Design review of a nanobody against a bacterial helix-turn-helix domain

The site on this helix-turn-helix domain protein from Gammaproteobacteria mixes greasy side chains with charged ones and exposed backbone. A binder has to cover the hydrophobic surface without burying polar groups that lack a partner. All structures and effects described here are computed predictions, unverified by measurement.

Target sequence: MKSTLTDEQKQNLLIDLLRQHMLGELTQGQLLKYLRKQFLGISQGEFADQVGVSRRSLTDIELDKGSPAQAMINKVFEPFGVKSSLAPIEPHLACYLLVGKTLG

Starting nanobody: QVQLQESGGGLVQPGGSLRLSCTASESISSFFHIGWYRQISGKERELVARILIEYGLPDYSDSVKGRFTITRDNTKNTVYLQMNSLKRGDTAVYYCNALDVRSDRARFIWGQGTQVTVSS

Numbering runs sequentially along each chain and follows no antibody scheme. Replacements are always in the binder, and target residues are marked as such.

At the start, F32 in CDR1 lies against target Q11, L14, F39 and F80. In CDR3, L99, V101, A106 and F108 between them cover target K10, F39, L40, Q50 and P79. Framework Y37 and L47 join CDR2 R50 around target E78, while framework E44 forms a salt bridge with target K75.

The first mutant combines F32Y, E54W, R102S and R105P, and as a result its predicted affinity increases. Y32 keeps the hydrophobic contacts with target L14, F39 and F80 and adds a hydrogen bond to the F80 backbone. In CDR2, E54 reached only target Q11, whereas the broad tryptophan ring also covers D7, K10 and F39. In CDR3, S102 and the unchanged D104 make backbone hydrogen bonds to target S3 and M1, respectively, although P105 gives up a salt bridge to target E46. The wider aromatic coverage plausibly helps, but the credit cannot be divided. This becomes the working design.

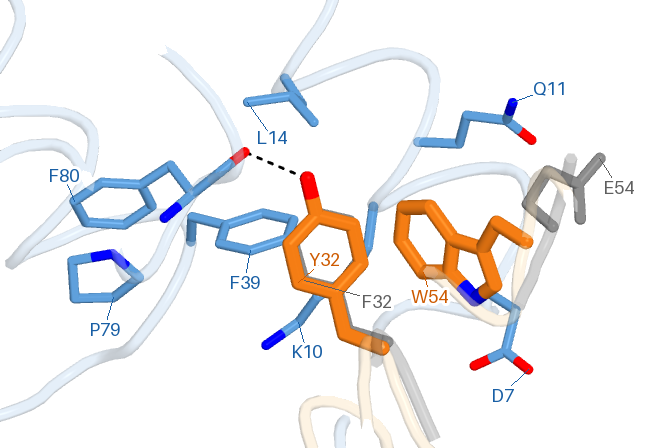
F32Y and E54W near target D7, K10, Q11, L14, F39 and F80, with old side chains gray, new ones orange and target residues blue. Each close-up shows one of several predicted models, with close polar atoms joined by dashes; a bond that most other predictions lack is treated as absent in the text.

The H33S variant, changed in CDR1, is predicted to bind more tightly than the working design. Histidine made a hydrogen bond to the backbone of target P79, and serine has no lasting contact, so the contacts do not explain the gain. The smaller side chain may leave its neighbors more room. S33 is carried forward.

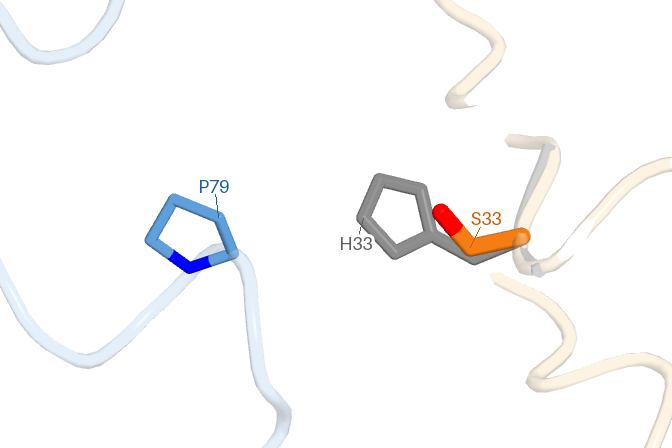
H33S beside target P79.

A106P, in CDR3, likely disfavors complex formation strongly, and no reliable bound structure emerges. A106 rests against target L40 and pairs with it through a backbone hydrogen bond. Proline has no amide hydrogen and restricts the chain's geometry, either of which could break that pairing. Alanine stays.

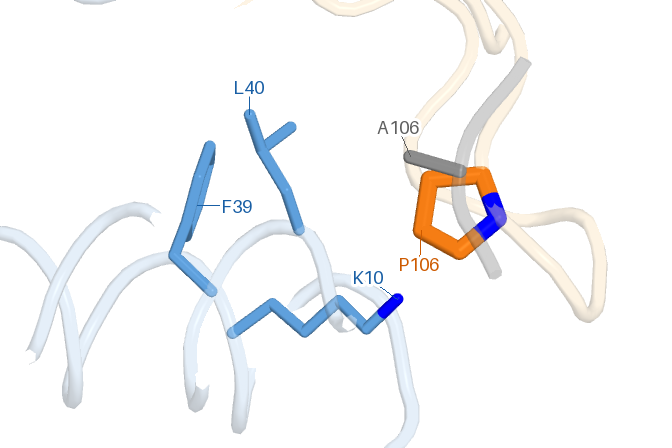
A106P with target K10, F39 and L40.

With R50W, Y55V, L99R and V101T, there is reason to expect much weaker binding, and the model cannot place the binder with confidence. The mutant removes the arginine that hydrogen-bonds to the backbone of target E78, puts a charge where L99 met target L40, and adds polarity where V101 met target K10 and F39. Y55 only grazed target Q11 and L14, so the other changes are likelier causes. None is kept.

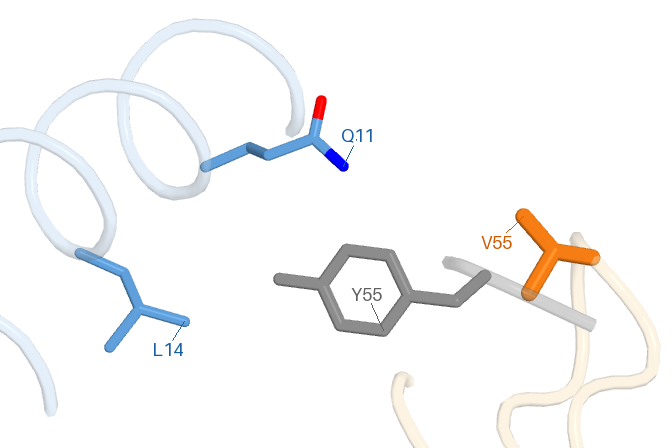
Y55V with target Q11 and L14.

Under D104E, in CDR3, the predicted interaction is essentially unaffected. The longer glutamate keeps the backbone bond to target M1 and contact with S3, but loses hydrogen bonds to target S3 and T4 and a salt bridge to K10. These exposed polar links seem to add little, perhaps because water competes for them. The working design keeps D104.

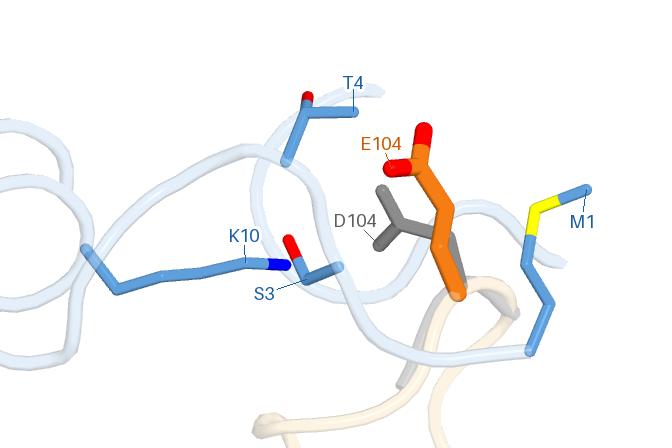
D104E with target M1, S3, T4 and K10.

When Y55K, L99N, S102G and P105I are combined, predicted binding goes down sharply, leaving no dependable complex. Asparagine is a poor substitute for leucine against target L40. S102 had a backbone bond to target S3, and replacing both it and P105 may loosen CDR3. Y55 and P105 had only marginal contacts. The causes cannot be separated, and the mutant is dropped.

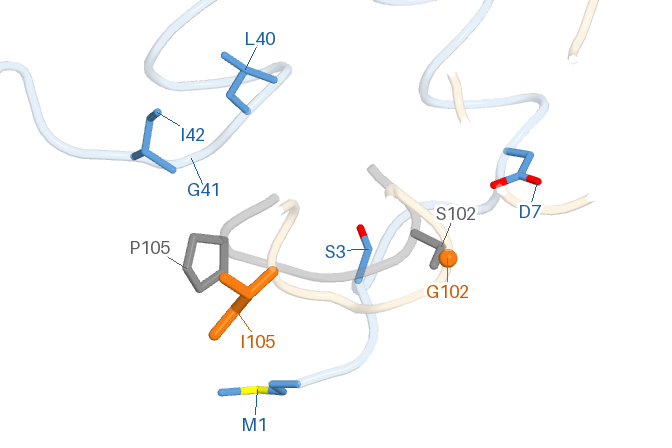
P105I and S102G with target M1, S3, D7, L40, G41 and I42.

As a result of R50H, W54F, V101P and D104E, predicted affinity decreases greatly. The short H50 loses the hydrogen bond to target E78, as does the unchanged Y37. F54 retains only target Q11 from the tryptophan's wide footprint, P101 still meets target K10 and F39, and E104 loses steady contact. New contacts with target F47, D49 and G81 do not compensate. Since D104E was neutral alone, the losses at positions 50 and 54 are the stronger suspects. The working design stands.

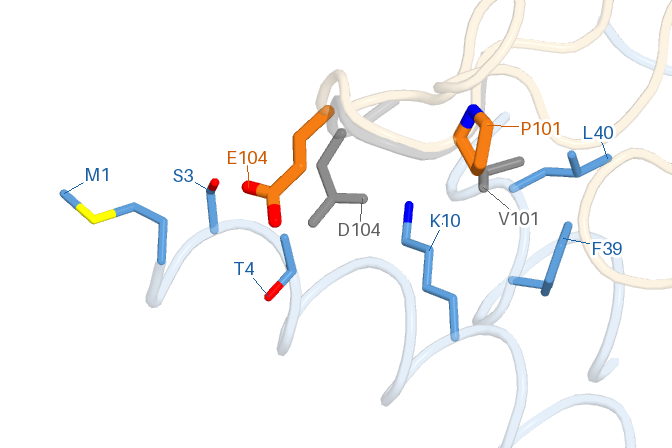
D104E and V101P with target M1, S3, T4, K10, F39 and L40.

The variant with Y32K, S102T, A106P and F108M is predicted to bind far less tightly, with no trustworthy placement. A106P was already damaging alone, so little can be learned about the rest. Lysine is also an unpromising replacement for a ring among target L14, F39 and F80, and methionine lacks the flat face F108 offers to target L40, Q50 and P79. All are discarded.

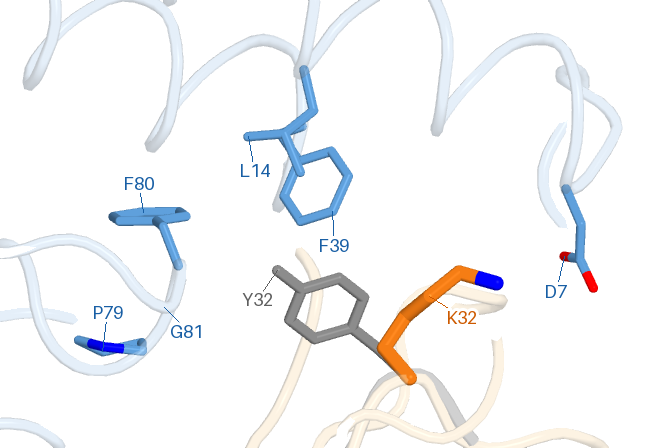
Y32K with target L14, F39, P79 and F80.

Together, S103M, D104Y, A106F and F108Q likely disfavor the complex heavily, and its structure becomes uncertain. Bulky residues now fill the CDR3 stretch beside the target's N-terminus and L40. F106 may crowd the backbone pairing with target L40, while Q108 makes a hydrophobic contact polar. Neither explanation is isolated, and nothing is retained.

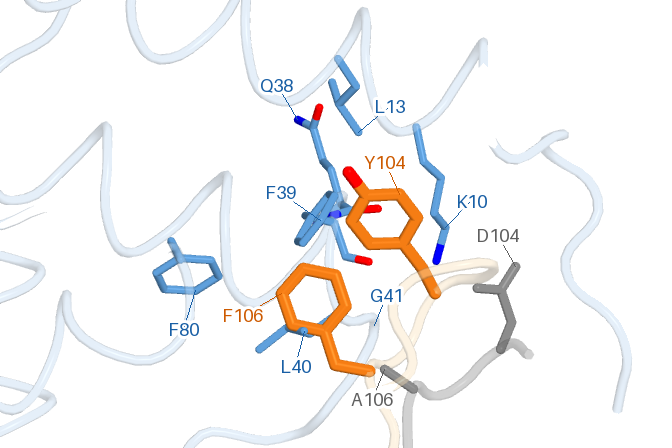
D104Y and A106F with target K10, Q38, F39, L40 and G41.

For W54Q, Y55F, V101E and F108N, the expectation is much weaker binding, and the model finds no convincing arrangement. Apart from the mild change at peripheral position 55, each replacement puts a polar group where a hydrophobic one covered target F39 or L40. Burying such groups without partners is probably costly. The working design is unchanged.

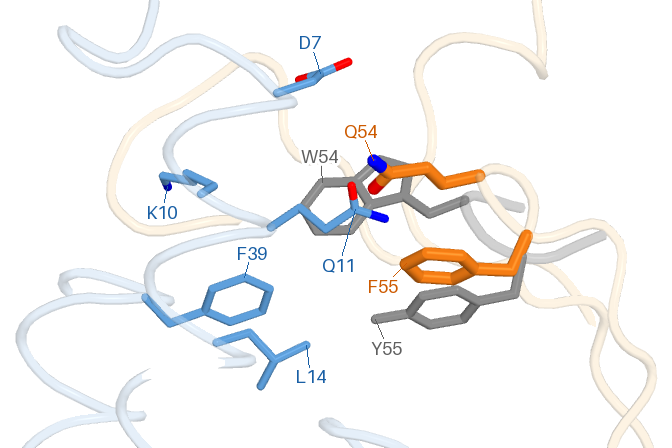
W54Q and Y55F with target D7, K10, Q11, L14 and F39.

With W54N alone, the modelled interaction is strongly disfavored, and the binder has no reliable position. A small amide cannot span target D7, K10, Q11 and F39 as the indole does. This single change shows that the working design depends on W54, probably for its large nonpolar surface, so tryptophan stays.

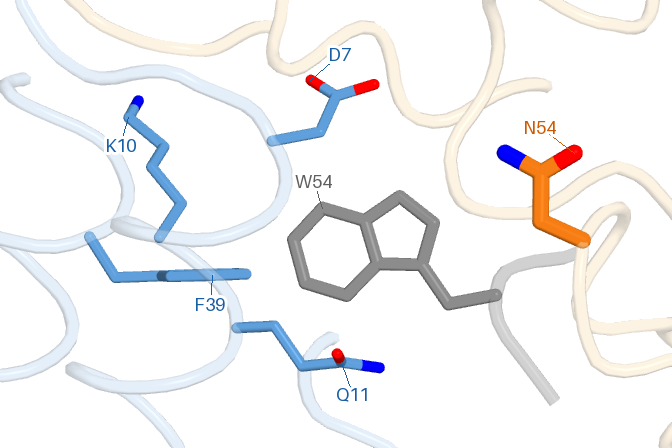
W54N with target D7, K10, Q11 and F39.

On introducing Y55F, G56D, L57A and S103G, predicted binding goes up. G103 makes a backbone hydrogen bond to target K10, where serine only brushed the surface, and glycine's flexibility may allow this. In CDR2, F55 lightly touches target L14, and positions 56 and 57 stay clear of the target. Meanwhile W54 loses target D7, V101 loses its side-chain contact with target K10, and S102 loses its bond to target S3. No single replacement can be credited, and all enter the working design.

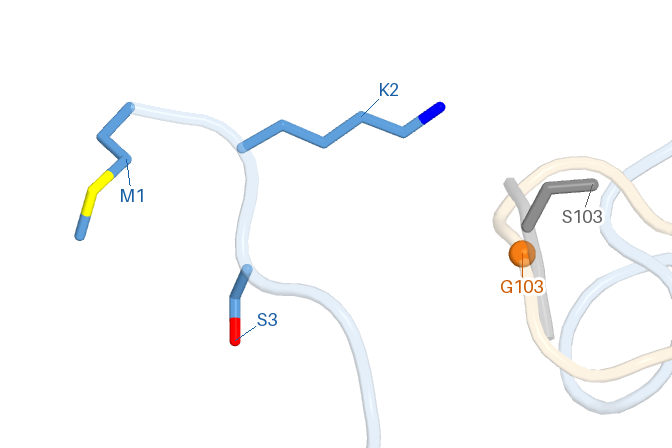
S103G with target M1, K2 and S3.

As a result of P58E, predicted affinity holds. Neither residue at this CDR2 position makes steady contact with the target, so the new charge presumably stays in solvent. F55 settles closer to target L14 without an evident benefit. P58 remains.

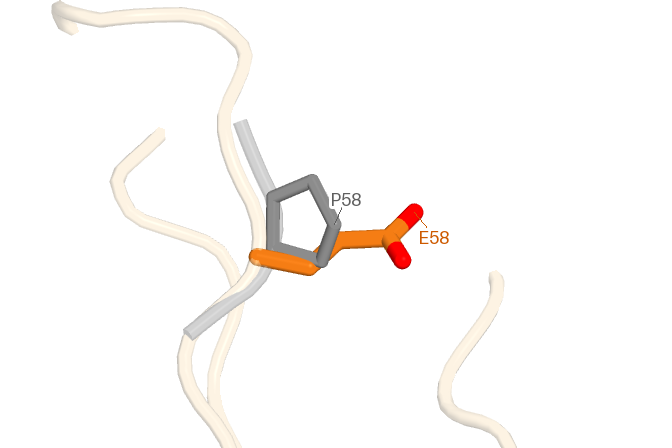
P58E, with no target residue close enough to be drawn.

The variant carrying F31L, D104E, P105R and A106G is predicted to bind about as tightly as the working design. Position 31 in CDR1 stays off the target. E104 adds a salt bridge to target K2, and R105 lies against target I42 and restores the bridge to target E46. G106 keeps the backbone bond to target L40 but loses alanine's side-chain contact. Either the gains and losses cancel or each is small. The mutant is not adopted.

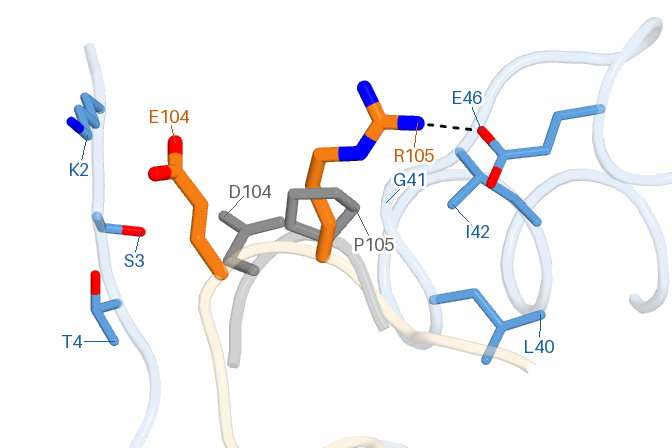
D104E and P105R with target K2, L40, I42 and E46.

The set R50N, L52Y, S102Y and A106R likely disfavors complex formation by a wide margin. The binder shifts, N50 and R106 lose their holds on target E78 and L40, and G103 loses its bond to target K10. Y52 in CDR2 keeps leucine's contact with target G81 and picks up the E78 backbone, while Y102 lies against target D7 and K10. These additions apparently cannot replace the lost anchors, and the set is dropped.

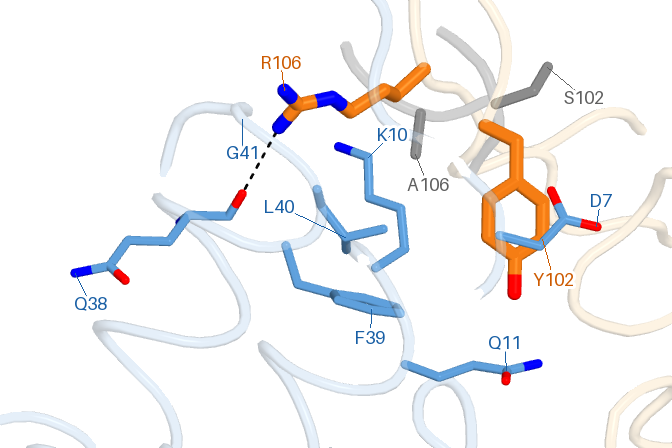
S102Y and A106R with target D7, K10, F39 and L40.

There is reason to expect that Y32M, R50Y, W54Y and F108N together make binding far weaker, and no credible complex is obtained. The mutant removes the rings against target F80 and P79, shrinks the one against target F39, and takes away the arginine at target E78. With so much of the interface altered, blame cannot be assigned. None is carried forward.

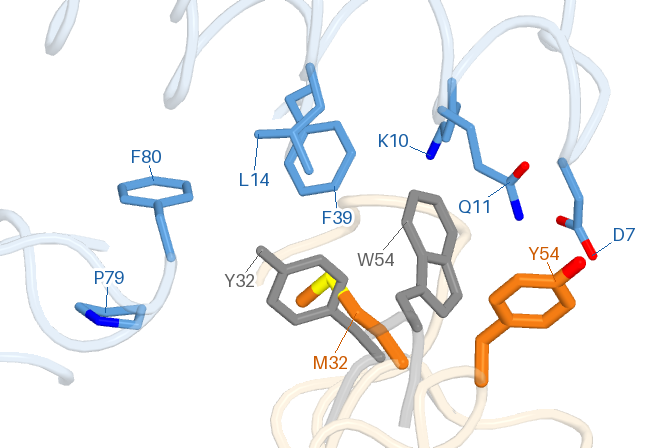
W54Y and Y32M with target K10, Q11, L14, F39, P79 and F80.

Under R50K, V101Y, D104W and P105N, the predicted interaction is strongly disfavored. K50 keeps the backbone bond to target E78 and forms a salt bridge with it, W104 moves from target K2 to T4, and N105 remains marginal. Y101 reaches beyond target F39 to L40 and the P79 backbone, but Y32 loses its packing against target L14, F39 and F80. The larger residue at 101 may displace Y32 from that patch. The working design stands.

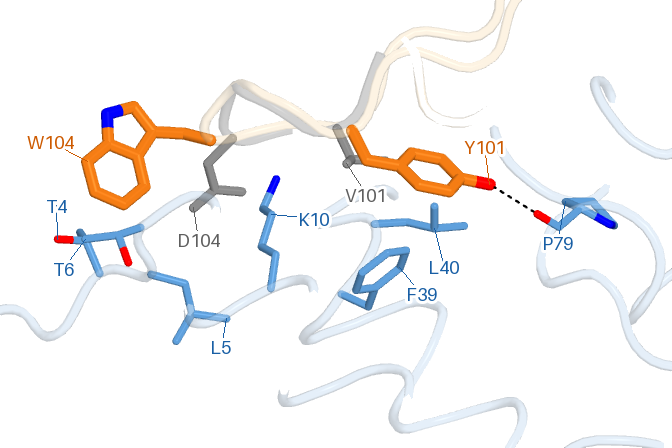
D104W and V101Y with target T4, K10, F39, L40 and P79.

With F108E alone, predicted binding falls steeply, and the model cannot settle on a complex. The phenyl ring lay against target L40, Q50 and P79. Glutamate removes that cover and brings a charge to a largely nonpolar spot, which probably explains the loss. F108 stays.

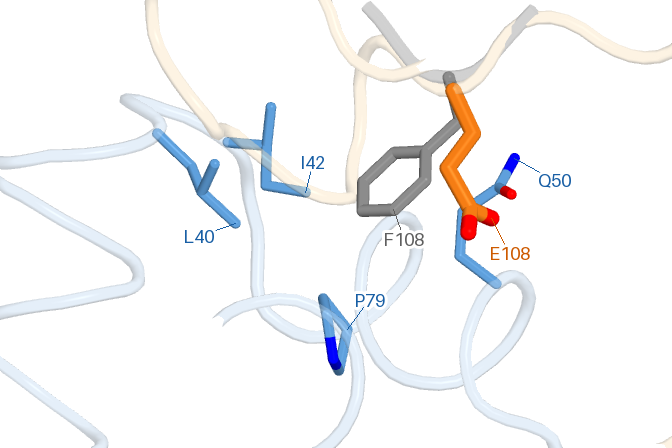
F108E with target L40, I42, Q50 and P79.

As a result of W54Y, D104E, P105M and A106F, predicted affinity drops greatly, with no reliable bound structure. D104E has been tolerated before, as has an arginine at 105. Suspicion therefore falls on the smaller ring against target K10, Q11 and F39, and on the bulk beside target L40. This mutant is also set aside.

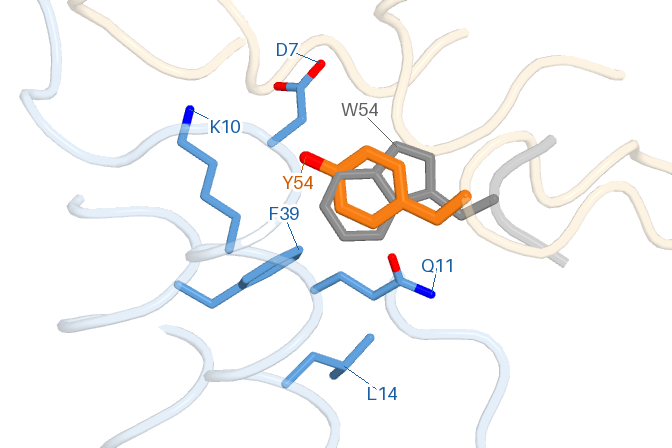
W54Y with target D7, K10, Q11, L14 and F39.

The best design overall carries F32Y, H33S, E54W, Y55F, G56D, L57A, R102S, S103G and R105P. It is predicted to bind far better than the starting nanobody, and its interface is modelled with confidence.

Final nanobody: QVQLQESGGGLVQPGGSLRLSCTASESISSFYSIGWYRQISGKERELVARILIWFDAPDYSDSVKGRFTITRDNTKNTVYLQMNSLKRGDTAVYYCNALDVSGDPARFIWGQGTQVTVSS

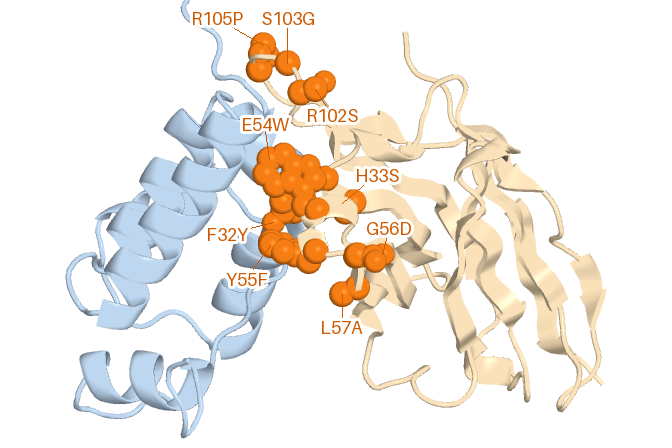
The whole final complex, with the target pale blue, the binder pale orange and side chains that differ from the start as orange spheres.

The predictions favor a binder that covers the target's hydrophobic surface with well-fitted rings: Y32 against target L14, F39 and F80, W54 across target K10, Q11 and F39, and F108 against target L40, Q50 and P79. Nonpolar L99 and a compact V101 complete that cover. Position 106 appears to need a small residue, alanine or possibly glycine, that can pair with the backbone of target L40. Single replacements support the choices at 54, 106 and 108, while those at 32, 99 and 101 rest on combined changes.

Around this core, the favored design holds target E78 with R50, Y37 and L47, reaches target K10 through the backbone of V101 and G103, and has serine in place of histidine at 33. Positions 31, 58, 104 and 105 tolerate the changes seen in the neutral mutants, but extra salt bridges at the rim bring no evident predicted gain. The predictions argue against small polar or charged substitutes at 54 and 108 and proline at 106, and less directly against bulk at 101 or 106 and the loss of arginine at 50.